The target is an SRPBCC family protein from Nocardia brasiliensis.

Target sequence: MASVRKELVVDADPAEIWDIIRDFADGPTRMAPGFAVRSALAEPGYRVVDFADGSVLRERLVVIEENERRFVYSIVGGSVTPEHNNACMQVFPHGDGQTRFVWTHDVLPDALAEPFGAAMDNGLAVFGRSISTSTL

Starting nanobody, numbered sequentially: QVQLQESGGGLVQAGGSLRLSCKASGIVSSIYRMTWYRQAPGKERELVALIYSDGGIYTVDSVKGRFTISRDNVQNTVYLEMNNLKPEDTAVYYCNAVVGEDYDFYWGQGTQVTVSS

The predicted pose of the binder on its target:
């Protein structure tokens, strides 16, 4: 089992970031417009996310924990079908008016860690640009 | 299962046009999305354009305004109209289908497009 962890500090309130992340249907296109090109509910508890590179992911909702601002999902199919995946996005306060966003993927097989990490970096670059209006 | 057959590739001068076709057969009722990819020698396969079962379309910026994806639902055929072709559009073009609740990927064999300067 391999684990990938990425963090980003953005210049927005945690509640604003959480409102995006907790939106299971539209969160990906709100979070990273242009990186994610379509997101929609499929059957109850599942979403399908299409990316600009042509990849498609079918993702199962595991849990939304409002008090912890913790969102857990799992990739179950599409362009890749992991043997195991657990993904978590969590939102924390970071000083005045800022948010620390933490994103993890636990995966099998271990070989998925590198391509997942690269995709997460690309998504976070878009996320940071789309939200941050004061980078200095 | 879905089978895909591309056609319409060939040699064309820069500034010219081609229309690629991709006919889908087999269990076509559960196709979610059909996509044109291309792969130039020594490069990775890249997305060009896609069309969803509901008619939604996405086209990459590098070919936007020059390439148009469309569908004929009667013939289960997806087209790529390629206009104002440039030498950098030279590649093998692959048709792809995403099918069913598992979002399985199916590929055609590819068709060569060569644009001479």
């Amino acid at each position: 089992m391999a684990s990938v962890r990425k963090e980003l500090v953005v210049d927005a309130d945690p509640a604003e970031i959480w409102d995006i992340i907790r939106d299971f249907a539209d969160g990906p296109t709100r979070m990273a417009p242009g990186f994610a090109v379509r997101s929609a509910l499929a059957e109850p508890g599942y979403r399908v996310v299409d990316f600009a590179d042509g990849s498609v992911l079918r993702e199962r909702l595991v849990v939304i924990e409002e008090n912890e601002r913790r969102f857990v999902y799992s990739i179950v199919g599409g362009s890749v079908t992991p043997e195991h995946n657990n993904a978590c996005m969590q939102v924390f306060p970071h000083g005045d008016g800022q948010t620390r966003f933490v994103w993890t993927h636990d995966v099998l097989p271990d070989a998925l860690a590198e391509p997942f990490g690269a995709a997460m970096d690309n998504g976070l670059a878009v996320f940071g640009r789309s939200i941050s209006t004061s980078t200095l | 299962q879905v089978q895909l057959q591309e056609s319409g590739g060939g040699l064309v001068q820069a500034g010219g046009s081609l229309r690629l076709s991709c006919k889908a057969s087999g269990i076509v009722s559960s196709i979610y999305r059909m996509t044109w990819y291309r792969q130039a020698p020594g490069k990775e396969r890249e997305l060009v354009a896609l069309i969803y079962s509901d008619g939604g379309i996405y086209t990459v910026d590098s070919v936007k305004g020059r390439f148009t994806i469309s569908r004929d639902n009667v013939q289960n055929t997806v087209y790529l109209e390629m206009n104002n072709l440039k030498p950098e559009d030279t590649a093998v073009y692959y048709c792809n289908a995403v099918v069913g609740e598992d979002y399985d990927f199916y590929w055609g064999q590819g068709t060569q497009v060569t644009v001479s300067s």

All structures and binding changes here are computational predictions, and none has been confirmed by measurement.

The first variant is R33→Y/G56→M. The binder's R33, in CDR1, forms a salt bridge with target D50 and a hydrogen bond to the target's G54 backbone, while its own G56, in CDR2, makes no lasting contact. With both changes, predicted binding ends up far worse, and no reliable pose emerges. Losing the charge pair is a plausible cause, though methionine could contribute.

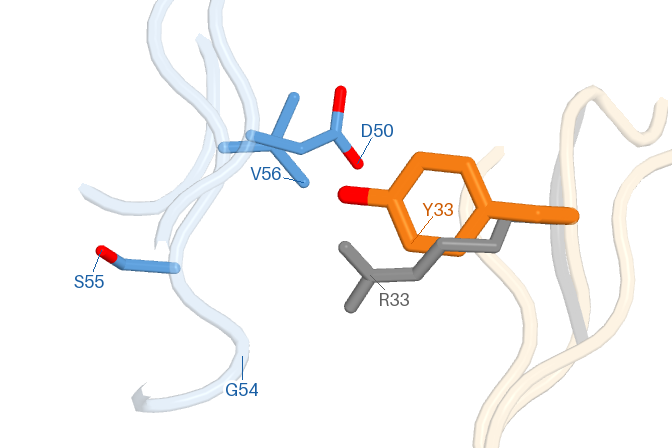
R33→Y on the earlier pose near target D50 and G54, with the old side chain gray, the new one orange and target residues blue. In every panel, a dashed line is a polar contact in that particular model; the discussion ignores those that don't recur across predictions.

Y32→F alters a CDR1 tyrosine that rests against target V48 and D50 and hydrogen-bonds to D50. It yields a much looser predicted binder, whose placement is uncertain. Only the hydroxyl is removed, so its bond to D50 probably matters.

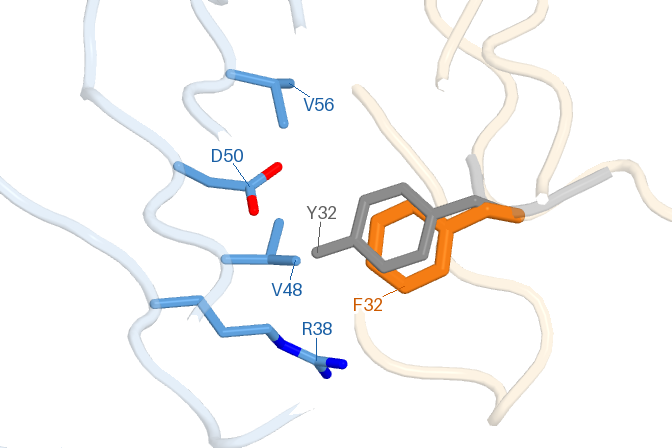
Y32→F on the earlier pose, with target V48 and D50.

E101→R reverses a CDR3 charge. The glutamate sits near the target's negative E43, and its backbone hydrogen-bonds to target R58. Computationally, this variant compares favorably and becomes the running best. The arginine only grazes R58 in this model, so the gain likely comes from relieving repulsion with E43.

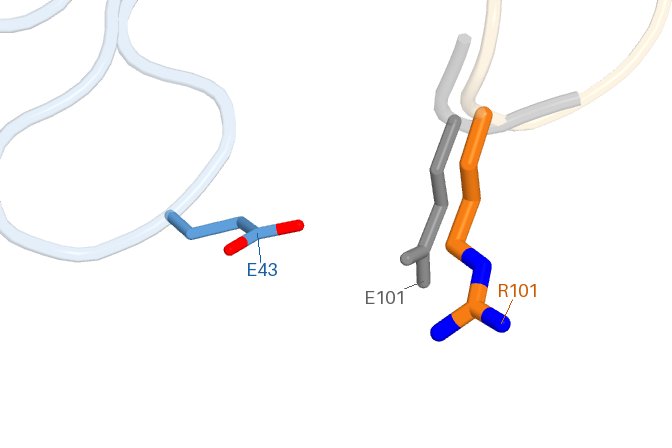
E101→R beside target E43.

R33→A/Y103→F changes the arginine paired with target D50 and a CDR3 tyrosine lying against target V48, V56, R58 and G78. Set against the running best, its predicted binding is far inferior. There is no trustworthy pose to inspect. Alanine cannot keep the salt bridge, which makes it the likelier culprit.

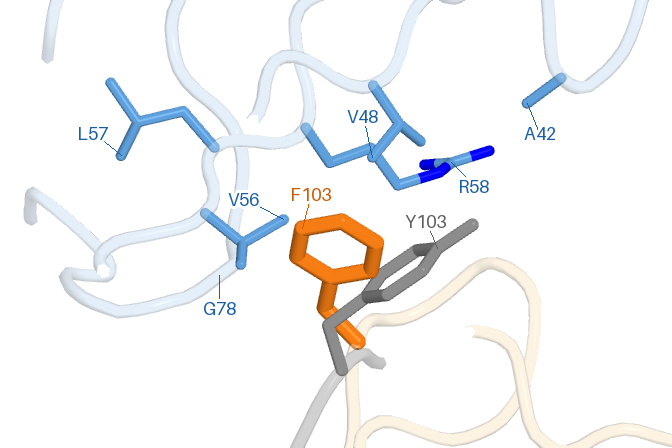
Y103→F among target V48, V56, R58 and G78.

Y52→W enlarges a CDR2 ring that touches target R38 and D50 and hydrogen-bonds to D50. The predicted verdict is beneficial, and the change joins R101 in the running best. Tryptophan keeps those contacts and also reaches target V37, so the extra nonpolar contact may explain the gain.

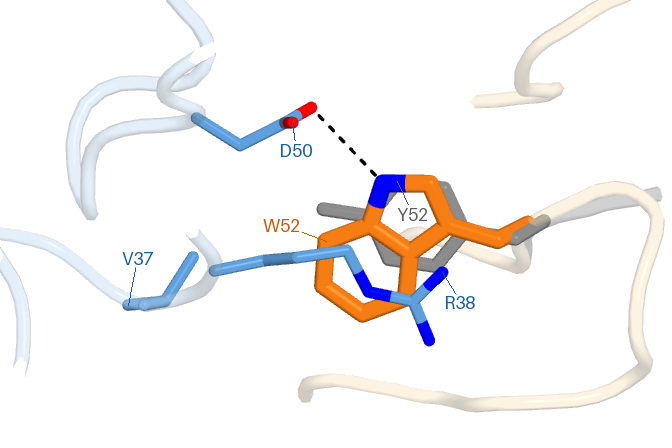
Y52→W with target V37, R38 and D50.

Y58→M replaces a CDR2 tyrosine that leans on target V37 and A52. The result is a large loss of predicted affinity, with no dependable placement on the target. A flexible chain may cover this small nonpolar patch less well than a flat ring.

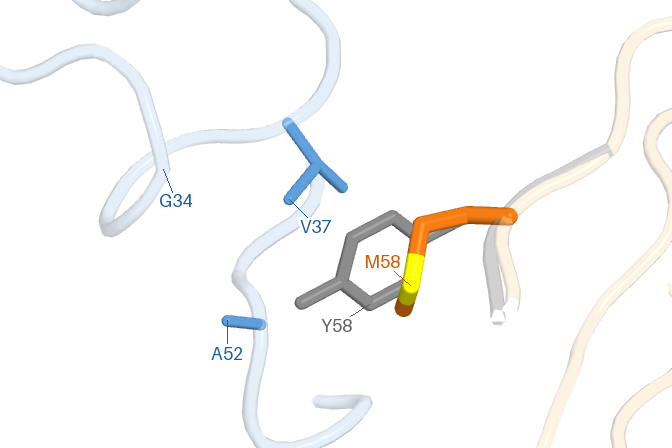
Y58→M on the earlier pose, near target V37 and A52.

Y58→F keeps the ring that meets target V37 and A52 and removes its hydroxyl. The binder ends up far worse in predicted binding, again without a clear pose. The contacts do not explain this, since the tyrosine shows no hydrogen bond to the target.

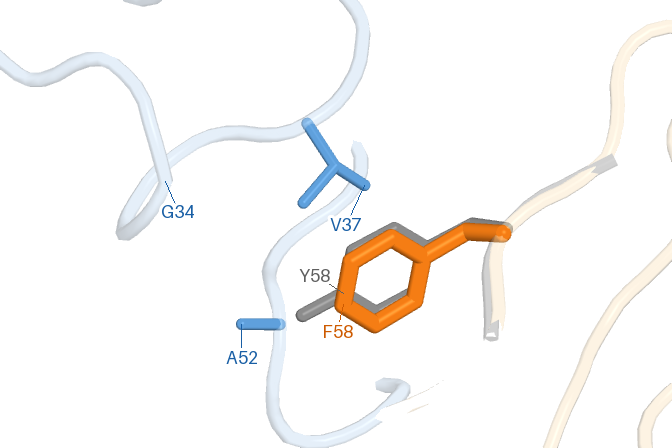
Y58→F on the earlier pose, beside target V37 and A52.

R33→K/Y103→D changes the arginine that holds target D50 and G54, along with the ring over target V48, V56 and R58. Together they yield a much looser predicted binder that cannot be placed reliably. Lysine keeps the charge but lacks arginine's broad hydrogen-bonding group, and aspartate puts a charge against two valines. Either could be responsible.

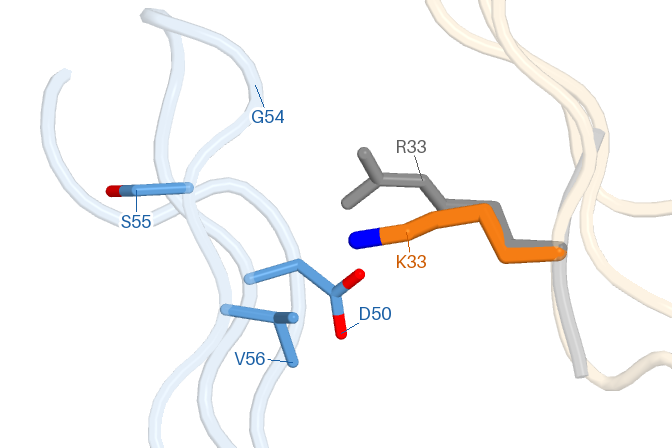
R33→K on the earlier pose, near target D50 and G54.

Y32→R/R101→E swaps the tyrosine bonded to target D50 and reverts the arginine that brushes target R58. Computationally, it compares very unfavorably with the running best. Neither new residue keeps a lasting target contact. The lost tyrosine bond and the restored negative charge may both hurt.

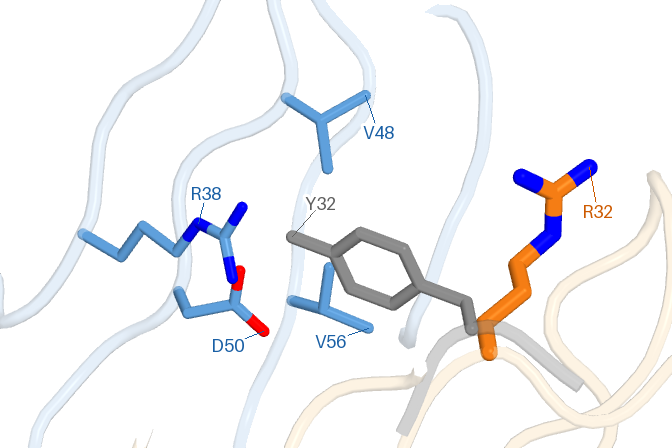
Y32→R with target R38, V48 and D50.

W52→F/Y103→F changes two rings. The tryptophan touches target V37 and R38 and hydrogen-bonds to D50, and the tyrosine covers target V48, V56 and R58. Predicted binding is superior to that of the running best, so both changes are carried forward. F52 still meets R38 and D50 but gives up V37 and the hydrogen bond, while F103 keeps its neighbors and adds G78. A plain nonpolar ring may suit the valines better, though neither change can be credited alone.

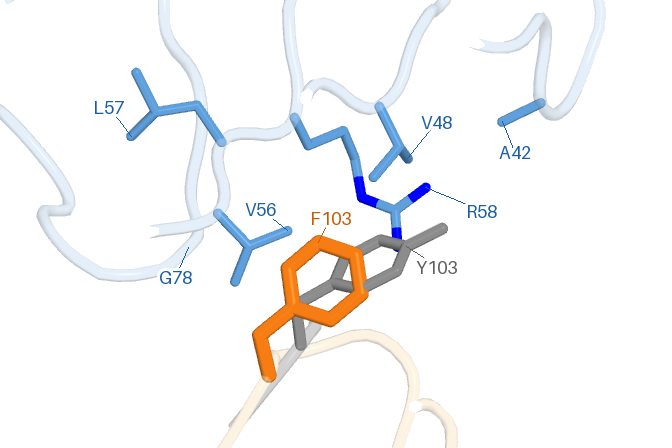
Y103→F with target V48, V56, R58 and G78.

Y58→F is now applied alongside F52 and F103, with the tyrosine still resting on target V37 and A52. The predicted verdict is inconsequential, and Y58 stays. Phenylalanine keeps both contacts, so the hydroxyl looks dispensable here. The contacts do not reveal why the same change fared so differently before.

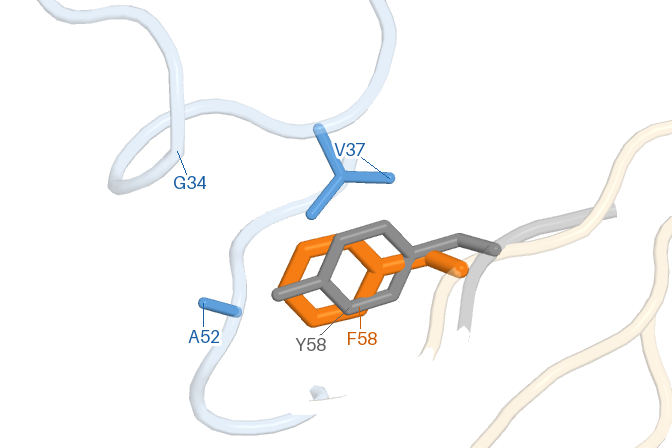
Y58→F next to target V37 and A52.

Y32→N/Y58→D replaces the tyrosine bonded to target D50 and the one against target V37 and A52. Predicted affinity drops steeply, and the pose is unresolved. Asparagine may be too short to reach D50, and aspartate is a poor match for a nonpolar patch, but their effects cannot be separated.

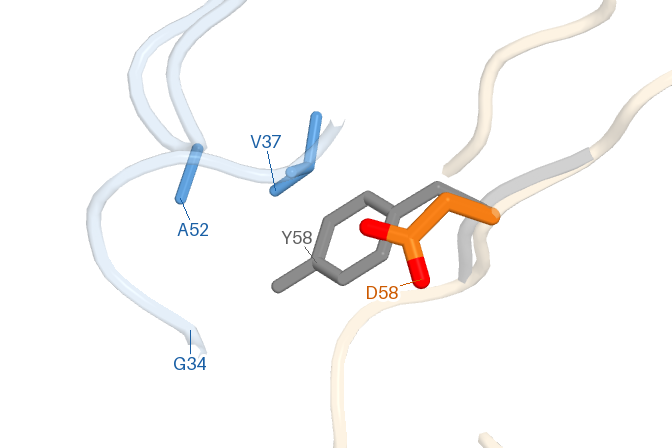
Y58→D on the earlier pose, near target V37 and A52.

R101→Q neutralizes an arginine that, in the current model, forms a salt bridge with target E43. It also makes a backbone hydrogen bond to target R58, close to that residue's positive charge. The binder is predicted to bind about as well as before, and R101 stays. Glutamine keeps the backbone bond and adds a hydrogen bond to R58. That bond and the relief from repulsion may offset the lost salt bridge.

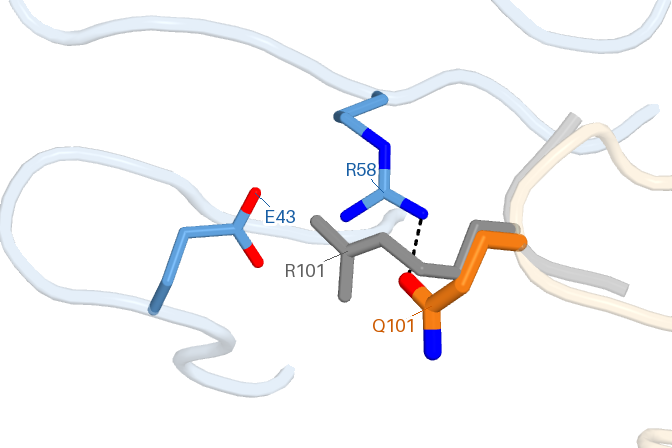
R101→Q with target E43 and R58.

R101→E/F103→Y restores the starting residues in place of the arginine paired with target E43 and the ring over target V48, V56, R58 and G78. It yields a looser predicted binder, which is not kept. E101 only skims R58 and Y103 loses G78, although the binder's framework Y37 gains a hydrogen bond to the target's G54 backbone. The loss fits glutamate being unwelcome near E43, but the tyrosine may share the blame.

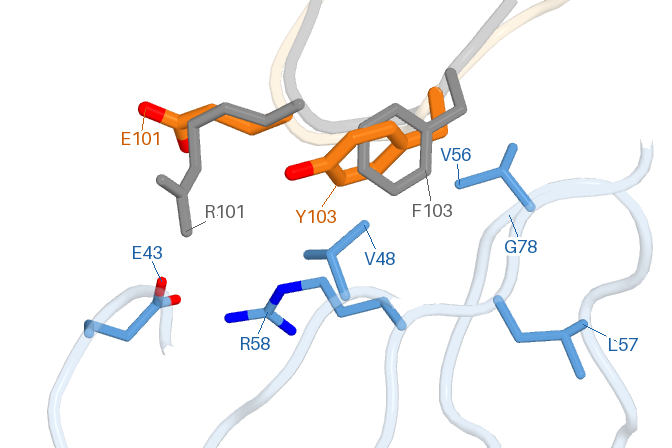
R101→E/F103→Y with target E43, V48, V56, R58 and G78.

D54→I replaces a CDR2 aspartate that forms a salt bridge with target R38. Computationally, it binds comparably to the running best, so D54 stays. Isoleucine hardly reaches R38, but the binder's Y32 picks up a hydrogen bond to it, which may compensate.

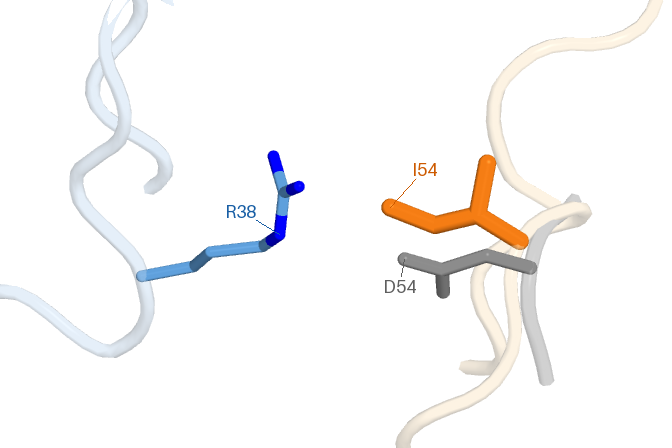
D54→I beside target R38.

The best design overall carries Y52→F/E101→R/Y103→F. It has a confidently modelled interface and is predicted to bind far better than the start.

Final sequence: QVQLQESGGGLVQAGGSLRLSCKASGIVSSIYRMTWYRQAPGKERELVALIFSDGGIYTVDSVKGRFTISRDNVQNTVYLEMNNLKPEDTAVYYCNAVVGRDFDFYWGQGTQVTVSS

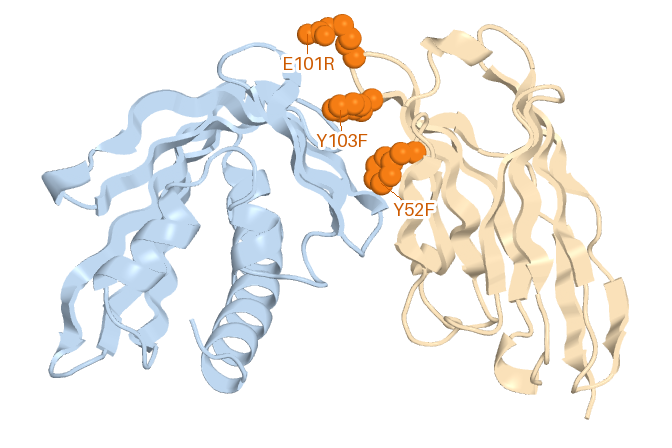
The final complex, with the target pale blue, the binder pale orange and the changed side chains as orange spheres.

The predictions favor a binder that meets target D50 with Y32's hydroxyl and R33's positive charge. Every variant altering either residue does far worse, although only Y32 is changed alone.

Around that polar center, they favor aromatic rings. At binder position 52, against target R38 and D50, tryptophan improves on tyrosine, and phenylalanine does better still when paired with F103 over target V48, V56, R58 and G78. At position 58, against target V37 and A52, tyrosine is the safest choice, since phenylalanine matches it in only one background. The binder's L47 and F105 touch target D53 and V56, respectively, but are untested.

There is more freedom at binder position 101, where arginine and glutamine do about equally well, and at 54, where the salt bridge to target R38 appears optional. The predictions argue against a negative charge near target E43, against giving up the bonds that Y32 and R33 make to D50, and against trading the interface rings for flexible or short, charged side chains.